Student: The target is an AsnC/Lrp ligand binding domain-containing transcription regulator: MAQLEKKSVFLSFERRINTVSLGYPLTAFIHVHVQQQKLAAITHSIAAVPEVIEAFGLTGQADILVRVVAVDAEDLFRINGKILACDGVERCDTSLAMGELIPFRVEPLLARGPRAAS

The starting design is a 90-residue minibinder: SRRERRRRLAKLIKKYRQIVKYFPFFQQSKEDTEEDKEEIEKFAKRWLRKFDKKVENGEFISEEDLQQFVLDMNRDNQKLQKKMEKRKKQ

Structure prediction before any mutation:
């Protein structure tokens, strides 16, 4: 387990901030389909949207998965349209998170023991 | 209390009505034709009327009922989206 010794065990503090408390009760995932040659420019444009709290490049059907937070459904529609308007974005599909079925957790991994510690 | 449960339910109905109103427009493509947009608009009007009728009839008694409504709408929307994508390949 040399990687634990060489890498920070803890992520940034902001990952613990509750976005509902910031006034953003809705969470959604936007599946963005892009022209591949414009991916870097689109990524920069998406990063300028403050309601985007993280984004991932994907294998599969969608090219980018964007996690957004919003005040309400009208706000989500506005955000989806803002991303769709980026040059090279061909389609945006917003999936509303209807509930957190499993909250973020790592305790089951800790209970098994790290490979170096167990 | 009954009074607190009624107030919470009313707030949830208002929240979910907004979700139903905007939900059909969460799938957007630059390839959508005016015919596609009209079909989405008809879909949206149909489902919002369905929602309002269920509210009038008192059919939503919990958040689970509201969530199920959105899930049912989503299944129907997926059928619409597949139909629209098939036409774009013609």
């Amino acid at each position: 387990m040399a990687q634990l010794e060489k890498k920070s065990v803890f992520l940034s503090f902001e990952r613990r901030i509750n976005t509902v408390s910031l006034g953003y009760p809705l969470t959604a995932f936007i599946h963005v389909h892009v022209q591949q040659q414009k991916l870097a420019a689109i990524t920069h444009s998406i990063a300028a949207v403050p309601e985007v709290i993280e984004a991932f490049g994907l294998t599969g059907q969608a090219d980018i998965l964007v996690r957004v937070v919003a005040v309400d459904a009208e706000d989500l529609f506005r955000i989806n349209g803002k991303i769709l308007a980026c040059d090279g974005v061909e389609r945006c599909d917003t999936s509303l998170a209807m509930g957190e079925l499993i909250p973020f957790r790592v305790e089951p991994l800790l209970a098994r023991g790290p490979r170096a510690a167990s | 209390s009954r009074r607190e449960r009624r107030r919470r339910l009313a707030k949830l109905i208002k929240k979910y009505r907004q979700i139903v109103k905007y939900f059909p427009f969460f799938q957007q493509s630059k390839e959508d034709t005016e015919e596609d947009k009209e079909e989405i608009e008809k879909f949206a009007k149909r489902w919002l009327r369905k929602f309002d009728k269920k509210v009038e009839n008192g059919e939503f008694i919990s958040e689970e009922d509201l969530q199920q409504f959105v899930l049912d709408m989503n299944r129907d929307n997926q059928k619409l989206q597949k139909k629209m994508e098939k036409r774009k390949k013609q």

Where do they meet?

Tutor: The binder's first helix rests against the target's helical A73, L76 and F77. Binder residues 26 to 30 follow the target's strand from T94 to E90, and the third helix reaches target M98. All structures and outcomes here are predictions, untested by experiment.

Student: Does Y22I/F25W reduce affinity?

Tutor: Yes, predicted affinity falls sharply. Both first-helix positions still touch target F77, but isoleucine lacks tyrosine's hydroxyl and loses the hydrogen bond to target E74. Binder Q18 also loses its hydrogen bonds.

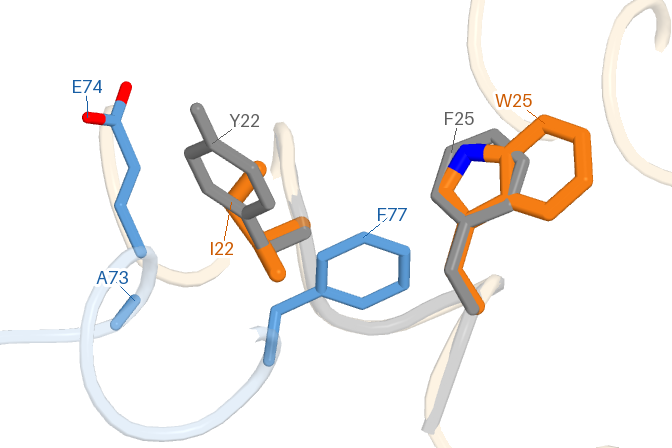
Y22I/F25W beside target A73, E74 and F77, with old side chains gray, new ones orange and target residues blue. Each close-up shows one of several predicted models, with close polar atoms joined by dashes; some don't hold up in repeat predictions, and the text doesn't count them.

Student: Does Q18R/F26N raise, lower or preserve binding?

Tutor: It lowers predicted binding. In the first helix, R18 forms a salt bridge with target D72, but the small, polar N26 gives up target L76 and F77, which may outweigh that gain.

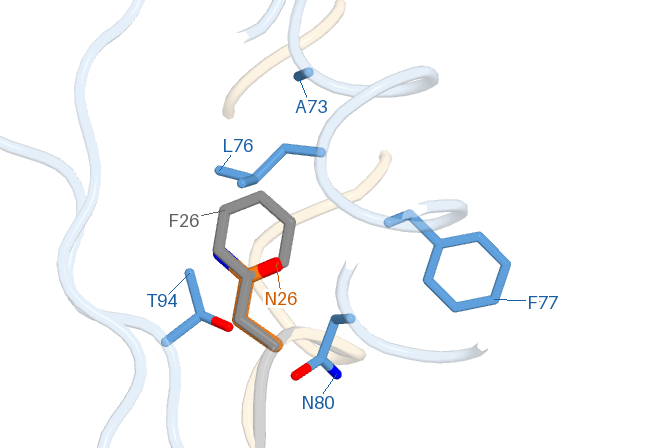
F26N beside target L76, F77 and T94.

Student: What happens with F26V/Q27V?

Tutor: Modelled binding deteriorates greatly. The shorter V26 misses target L76, and in the binder's strand, V27 cannot make glutamine's hydrogen bond to the target's T94 backbone.

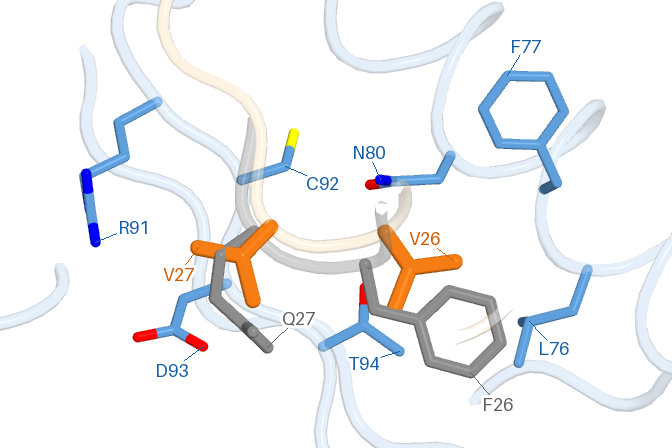
F26V/Q27V near target L76, F77, D93 and T94.

Student: Does F26M/Q28S reduce affinity?

Tutor: No, predicted affinity increases, making this the best design so far. Flexible, hydrophobic M26 keeps phenylalanine's packing against target L76, F77 and T94. S28 leaves target L84 but retains the backbone hydrogen bond to C92. The contacts don't explain the gain, and neither change can take sole credit.

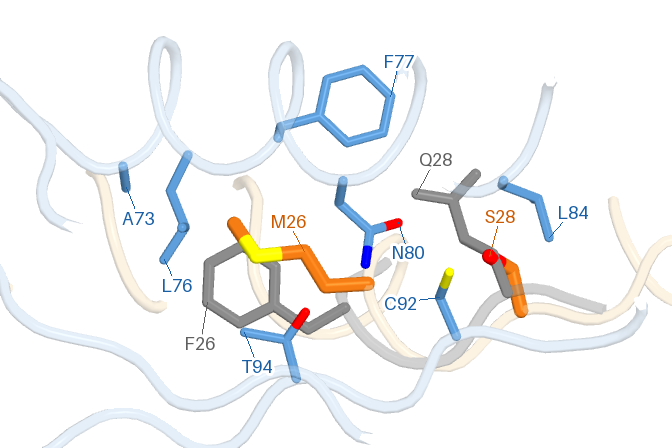
F26M/Q28S with target L76, F77, L84 and C92.

Student: Added to that design, does S29W/K30W raise, lower or preserve binding?

Tutor: It lowers predicted binding greatly. The binder's loop residue K30 donates hydrogen bonds to the target backbone at L84, C86 and V89, whose carbonyls suit lysine's amino group. W30 loses these, and W29 loses serine's bond to target E90.

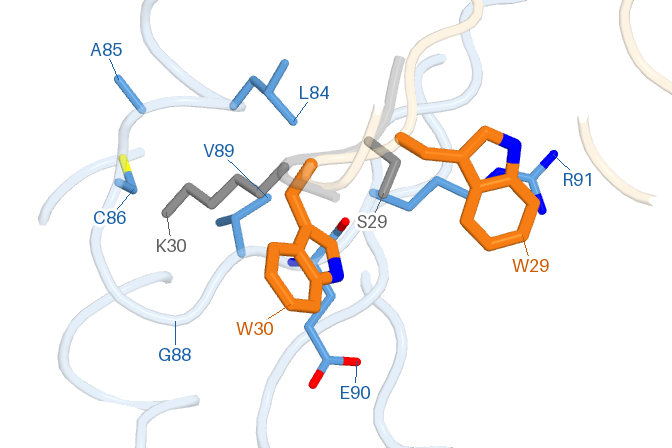
S29W/K30W near target L84, C86, V89 and E90.

Student: What happens with Y22Q/S28M?

Tutor: Binding is expected to deteriorate badly. M28 merely keeps the backbone bond to target C92, while Q22 loses the ring's packing on target F77 and the hydrogen bond to E74, the likelier cost.

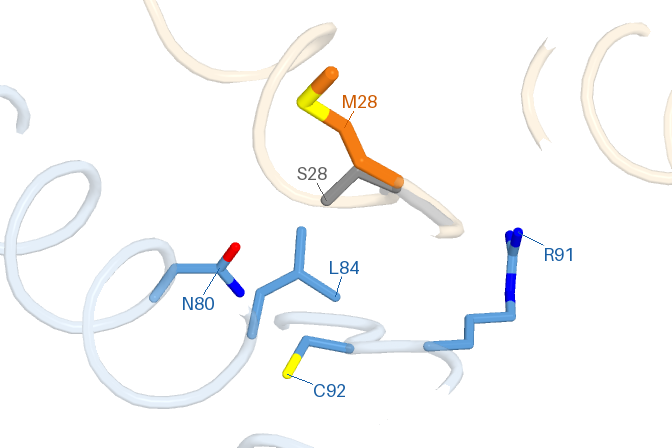
S28M beside target L84 and C92.

Student: Does S28Q/S29N reduce affinity?

Tutor: Yes, computed affinity decreases. Q28 regains target L84, but N29 only grazes target E90 and R91, where serine made a hydrogen bond and packed. Binder Q81 also loses its bond to target R91.

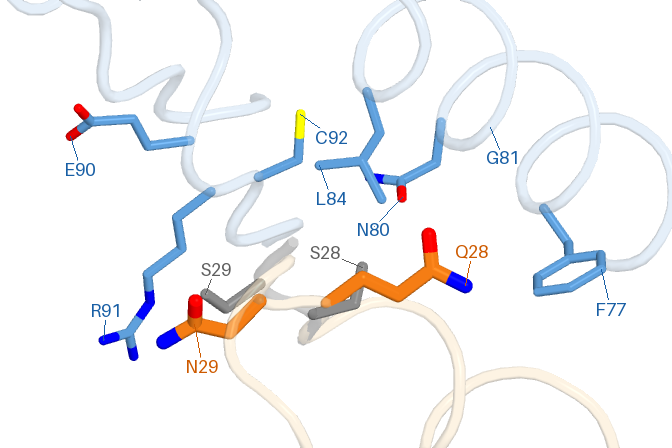
S28Q/S29N near target L84, E90 and R91.

Student: Does Q27L/Q67I raise, lower or preserve binding?

Tutor: It lowers predicted binding. L27 lies against target D93, and I67, in the third helix, against target M98. Neither nonpolar side chain can replace the glutamines' hydrogen bonds to the target backbone at T94 and M98.

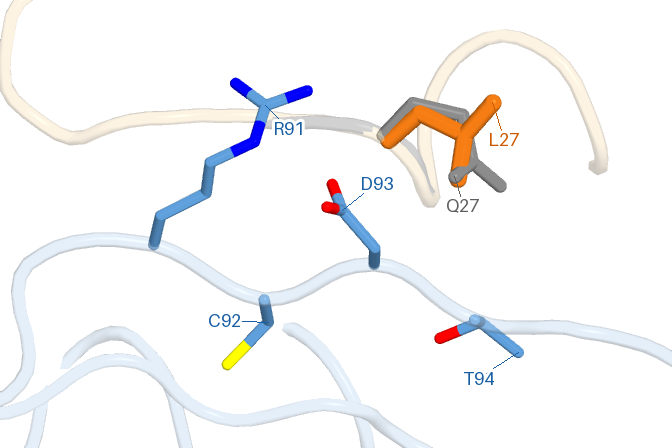
Q27L beside target D93 and T94.

Student: What happens when the binder carries Q18K/Q67K?

Tutor: Predicted binding improves, and this becomes the best design so far. Q18 only brushes target A73 in the parent design, whereas positive K18 forms a salt bridge with target D72. K67 keeps the packing and hydrogen bond at target M98, and binder I19 gains target A73. The charge pair plausibly helps, though the changes come together.

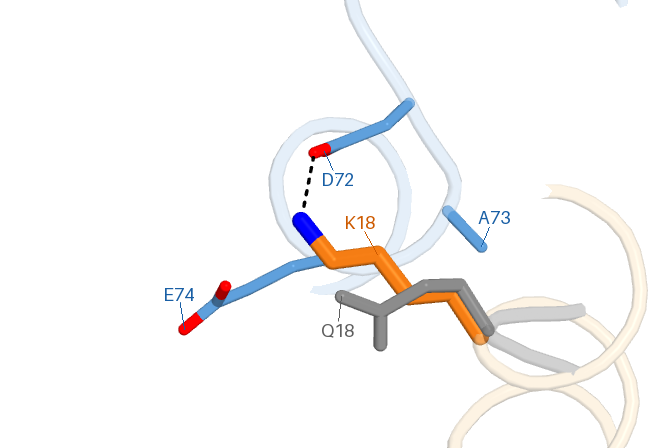
Q18K near target D72, A73 and E74.

Student: From there, does F23Y/F25H reduce affinity?

Tutor: No, predicted affinity seems steady. F23, in the first helix, hardly meets the target, while Y23 bonds to the target's T94 backbone and touches L96. H25 keeps a ring against target F77. With no net gain, neither change is kept.

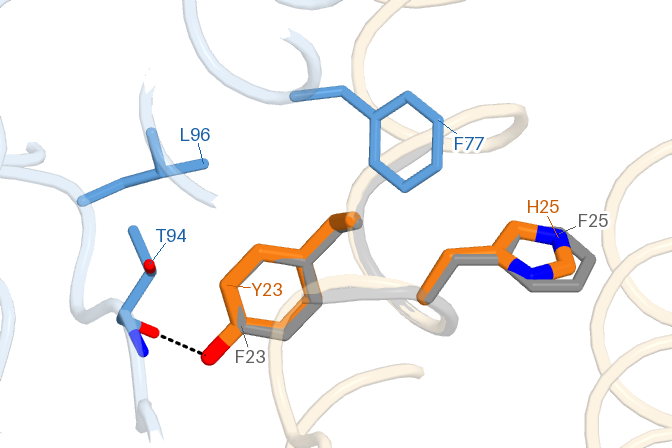
F23Y/F25H with target F77, T94 and L96.

Student: Does I19Y/M26I raise, lower or preserve binding?

Tutor: It lowers modelled binding greatly, and the binder shifts position. Y19 loses isoleucine's contacts with target A73 and L96, branched I26 misses target A73 and L76, and binder K18's salt bridge breaks.

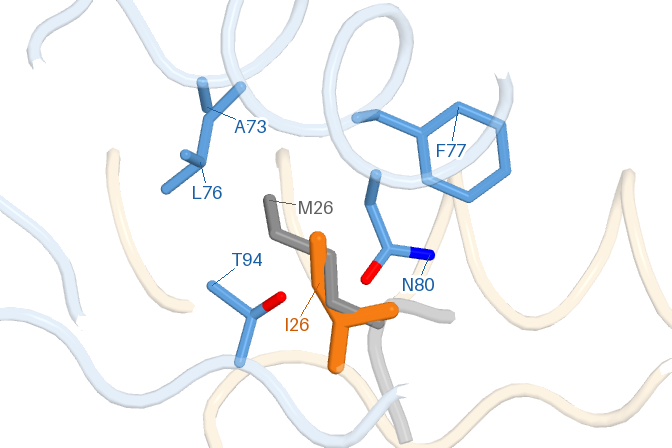
M26I beside target A73, L76 and F77.

Student: What happens with K18F/M26G?

Tutor: Predicted binding deteriorates severely, and the binder has no reliable placement, so its new contacts are unknown. Removing both the charge facing target D72 and the side chain against target L76 and F77 is a plausible cause.

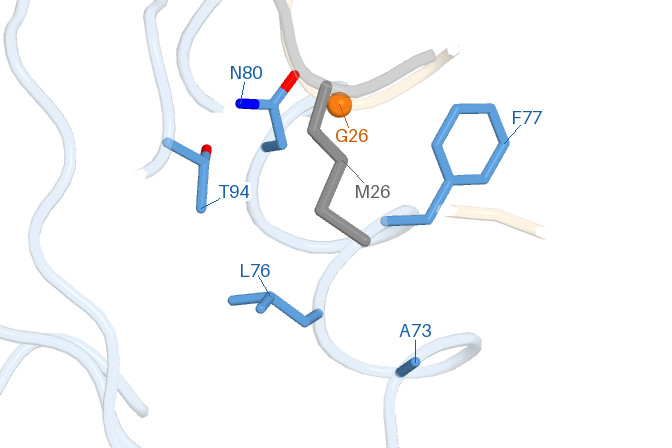
M26G, laid onto the earlier design's pose, near target L76 and F77.

Student: Does I19L/S28Q reduce affinity?

Tutor: Yes, predicted affinity drops steeply, and the binder's position is uncertain. Leucine may fit target A73 and L96 differently from isoleucine, but its effect can't be separated from that of lengthening S28 beside target C92.

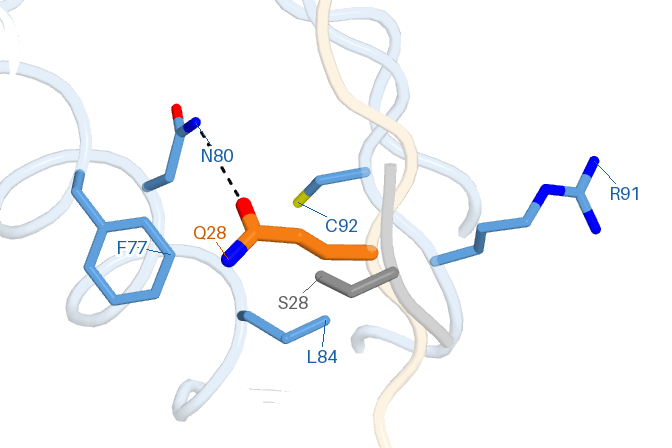
S28Q near target L84 and C92.

Student: Does M26V/S29Y raise, lower or preserve binding?

Tutor: It lowers computed binding greatly. V26 falls short of target A73 and L76. Y29 trades a hydrogen bond with target E90 for one with R91, and binder K30 loses target V89.

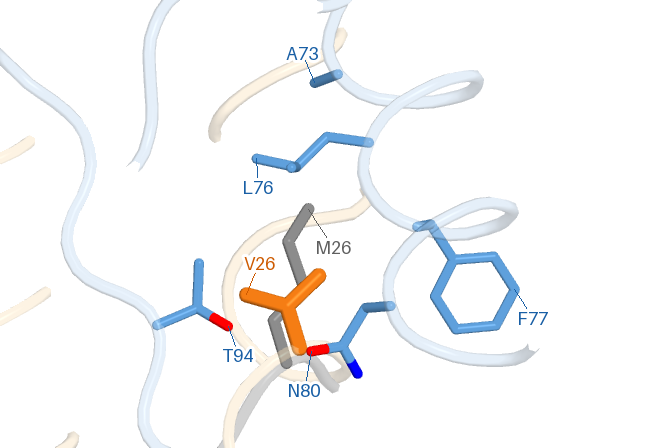
M26V beside target A73, L76 and F77.

Student: What happens with Q27N/N74D?

Tutor: Predicted binding deteriorates greatly, with no dependable arrangement of the complex. N27 may be too short for glutamine's bond to target T94. Binder N74, in the third helix, has no stable target contact, so the new charge's role is unclear.

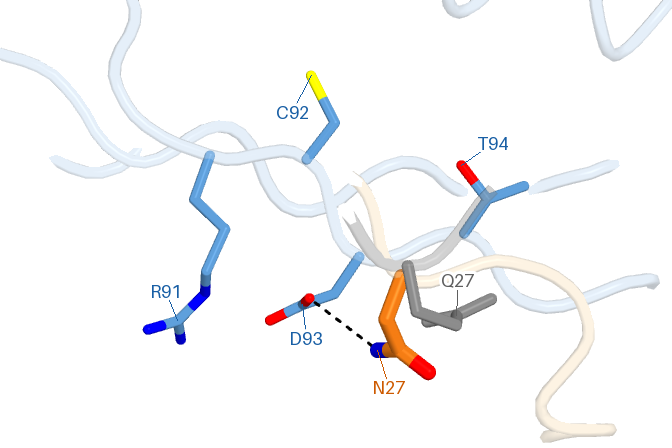
Q27N near target D93 and T94.

Student: Does F25M/M26Q reduce affinity?

Tutor: Yes, predicted affinity falls sharply. M25 still touches target F77, and Q26 still reaches target L76, F77 and T94, adding a bond to A73's backbone. Contacts alone don't explain it; burying a polar amide or losing the ring at 25 may be costly.

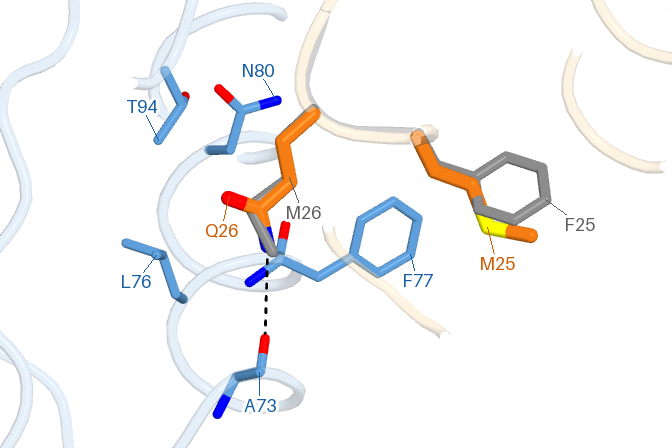
F25M/M26Q with target A73, L76, F77 and T94.

Student: Does F23V/K67W raise, lower or preserve binding?

Tutor: It lowers predicted binding greatly. W67 lies against target M98 and G99 but loses lysine's hydrogen bond to the M98 backbone. V23 loses phenylalanine's faint contacts, and binder I19 leaves target A73.

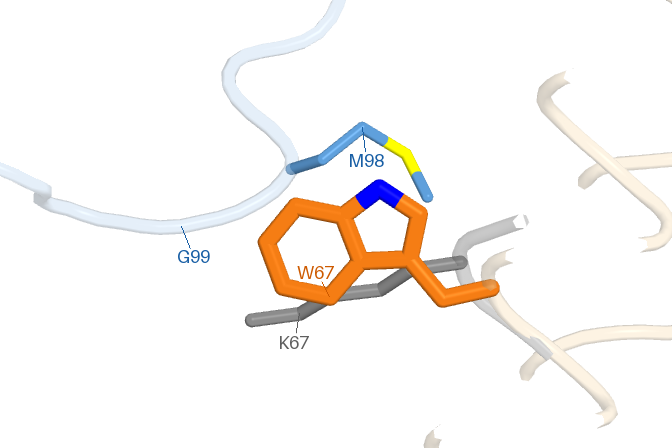
K67W beside target M98 and G99.

Student: Which design is best overall?

Tutor: Q18K/F26M/Q28S/Q67K, which has a confidently modelled interface and is predicted to bind far better than the start: SRRERRRRLAKLIKKYRKIVKYFPFMQSSKEDTEEDKEEIEKFAKRWLRKFDKKVENGEFISEEDLKQFVLDMNRDNQKLQKKMEKRKKQ

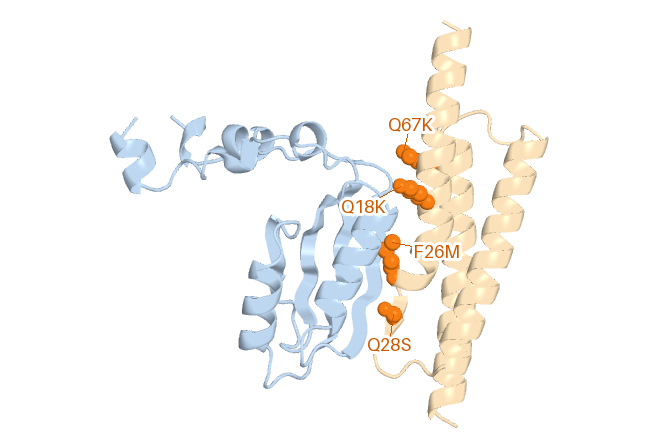
The final complex, with the target pale blue, the binder pale orange and changed side chains as orange spheres.

Student: What does this target want from a binder?

Tutor: The changes come in pairs, so single-position preferences are inferences. The predictions favor a long hydrophobic side chain at binder position 26, such as methionine, reaching target A73, L76 and F77. Around it they favor I19, Y22 with its bond to target E74, and a ring at 25, either phenylalanine or, alongside Y23, histidine.

Along the target's strand, they favor backbone pairing, with binder Q27 bonding to target T94 and small serines at 28 and 29. Lysine suits binder position 18, opposite target D72, and positions 30 and 67, where it bonds to the target backbone.

They disfavor short, branched or polar residues at 26, bulky aromatics at 19, 29 and 30, and hydrophobic replacements that sacrifice the hydrogen bonds at 22, 27 and 67.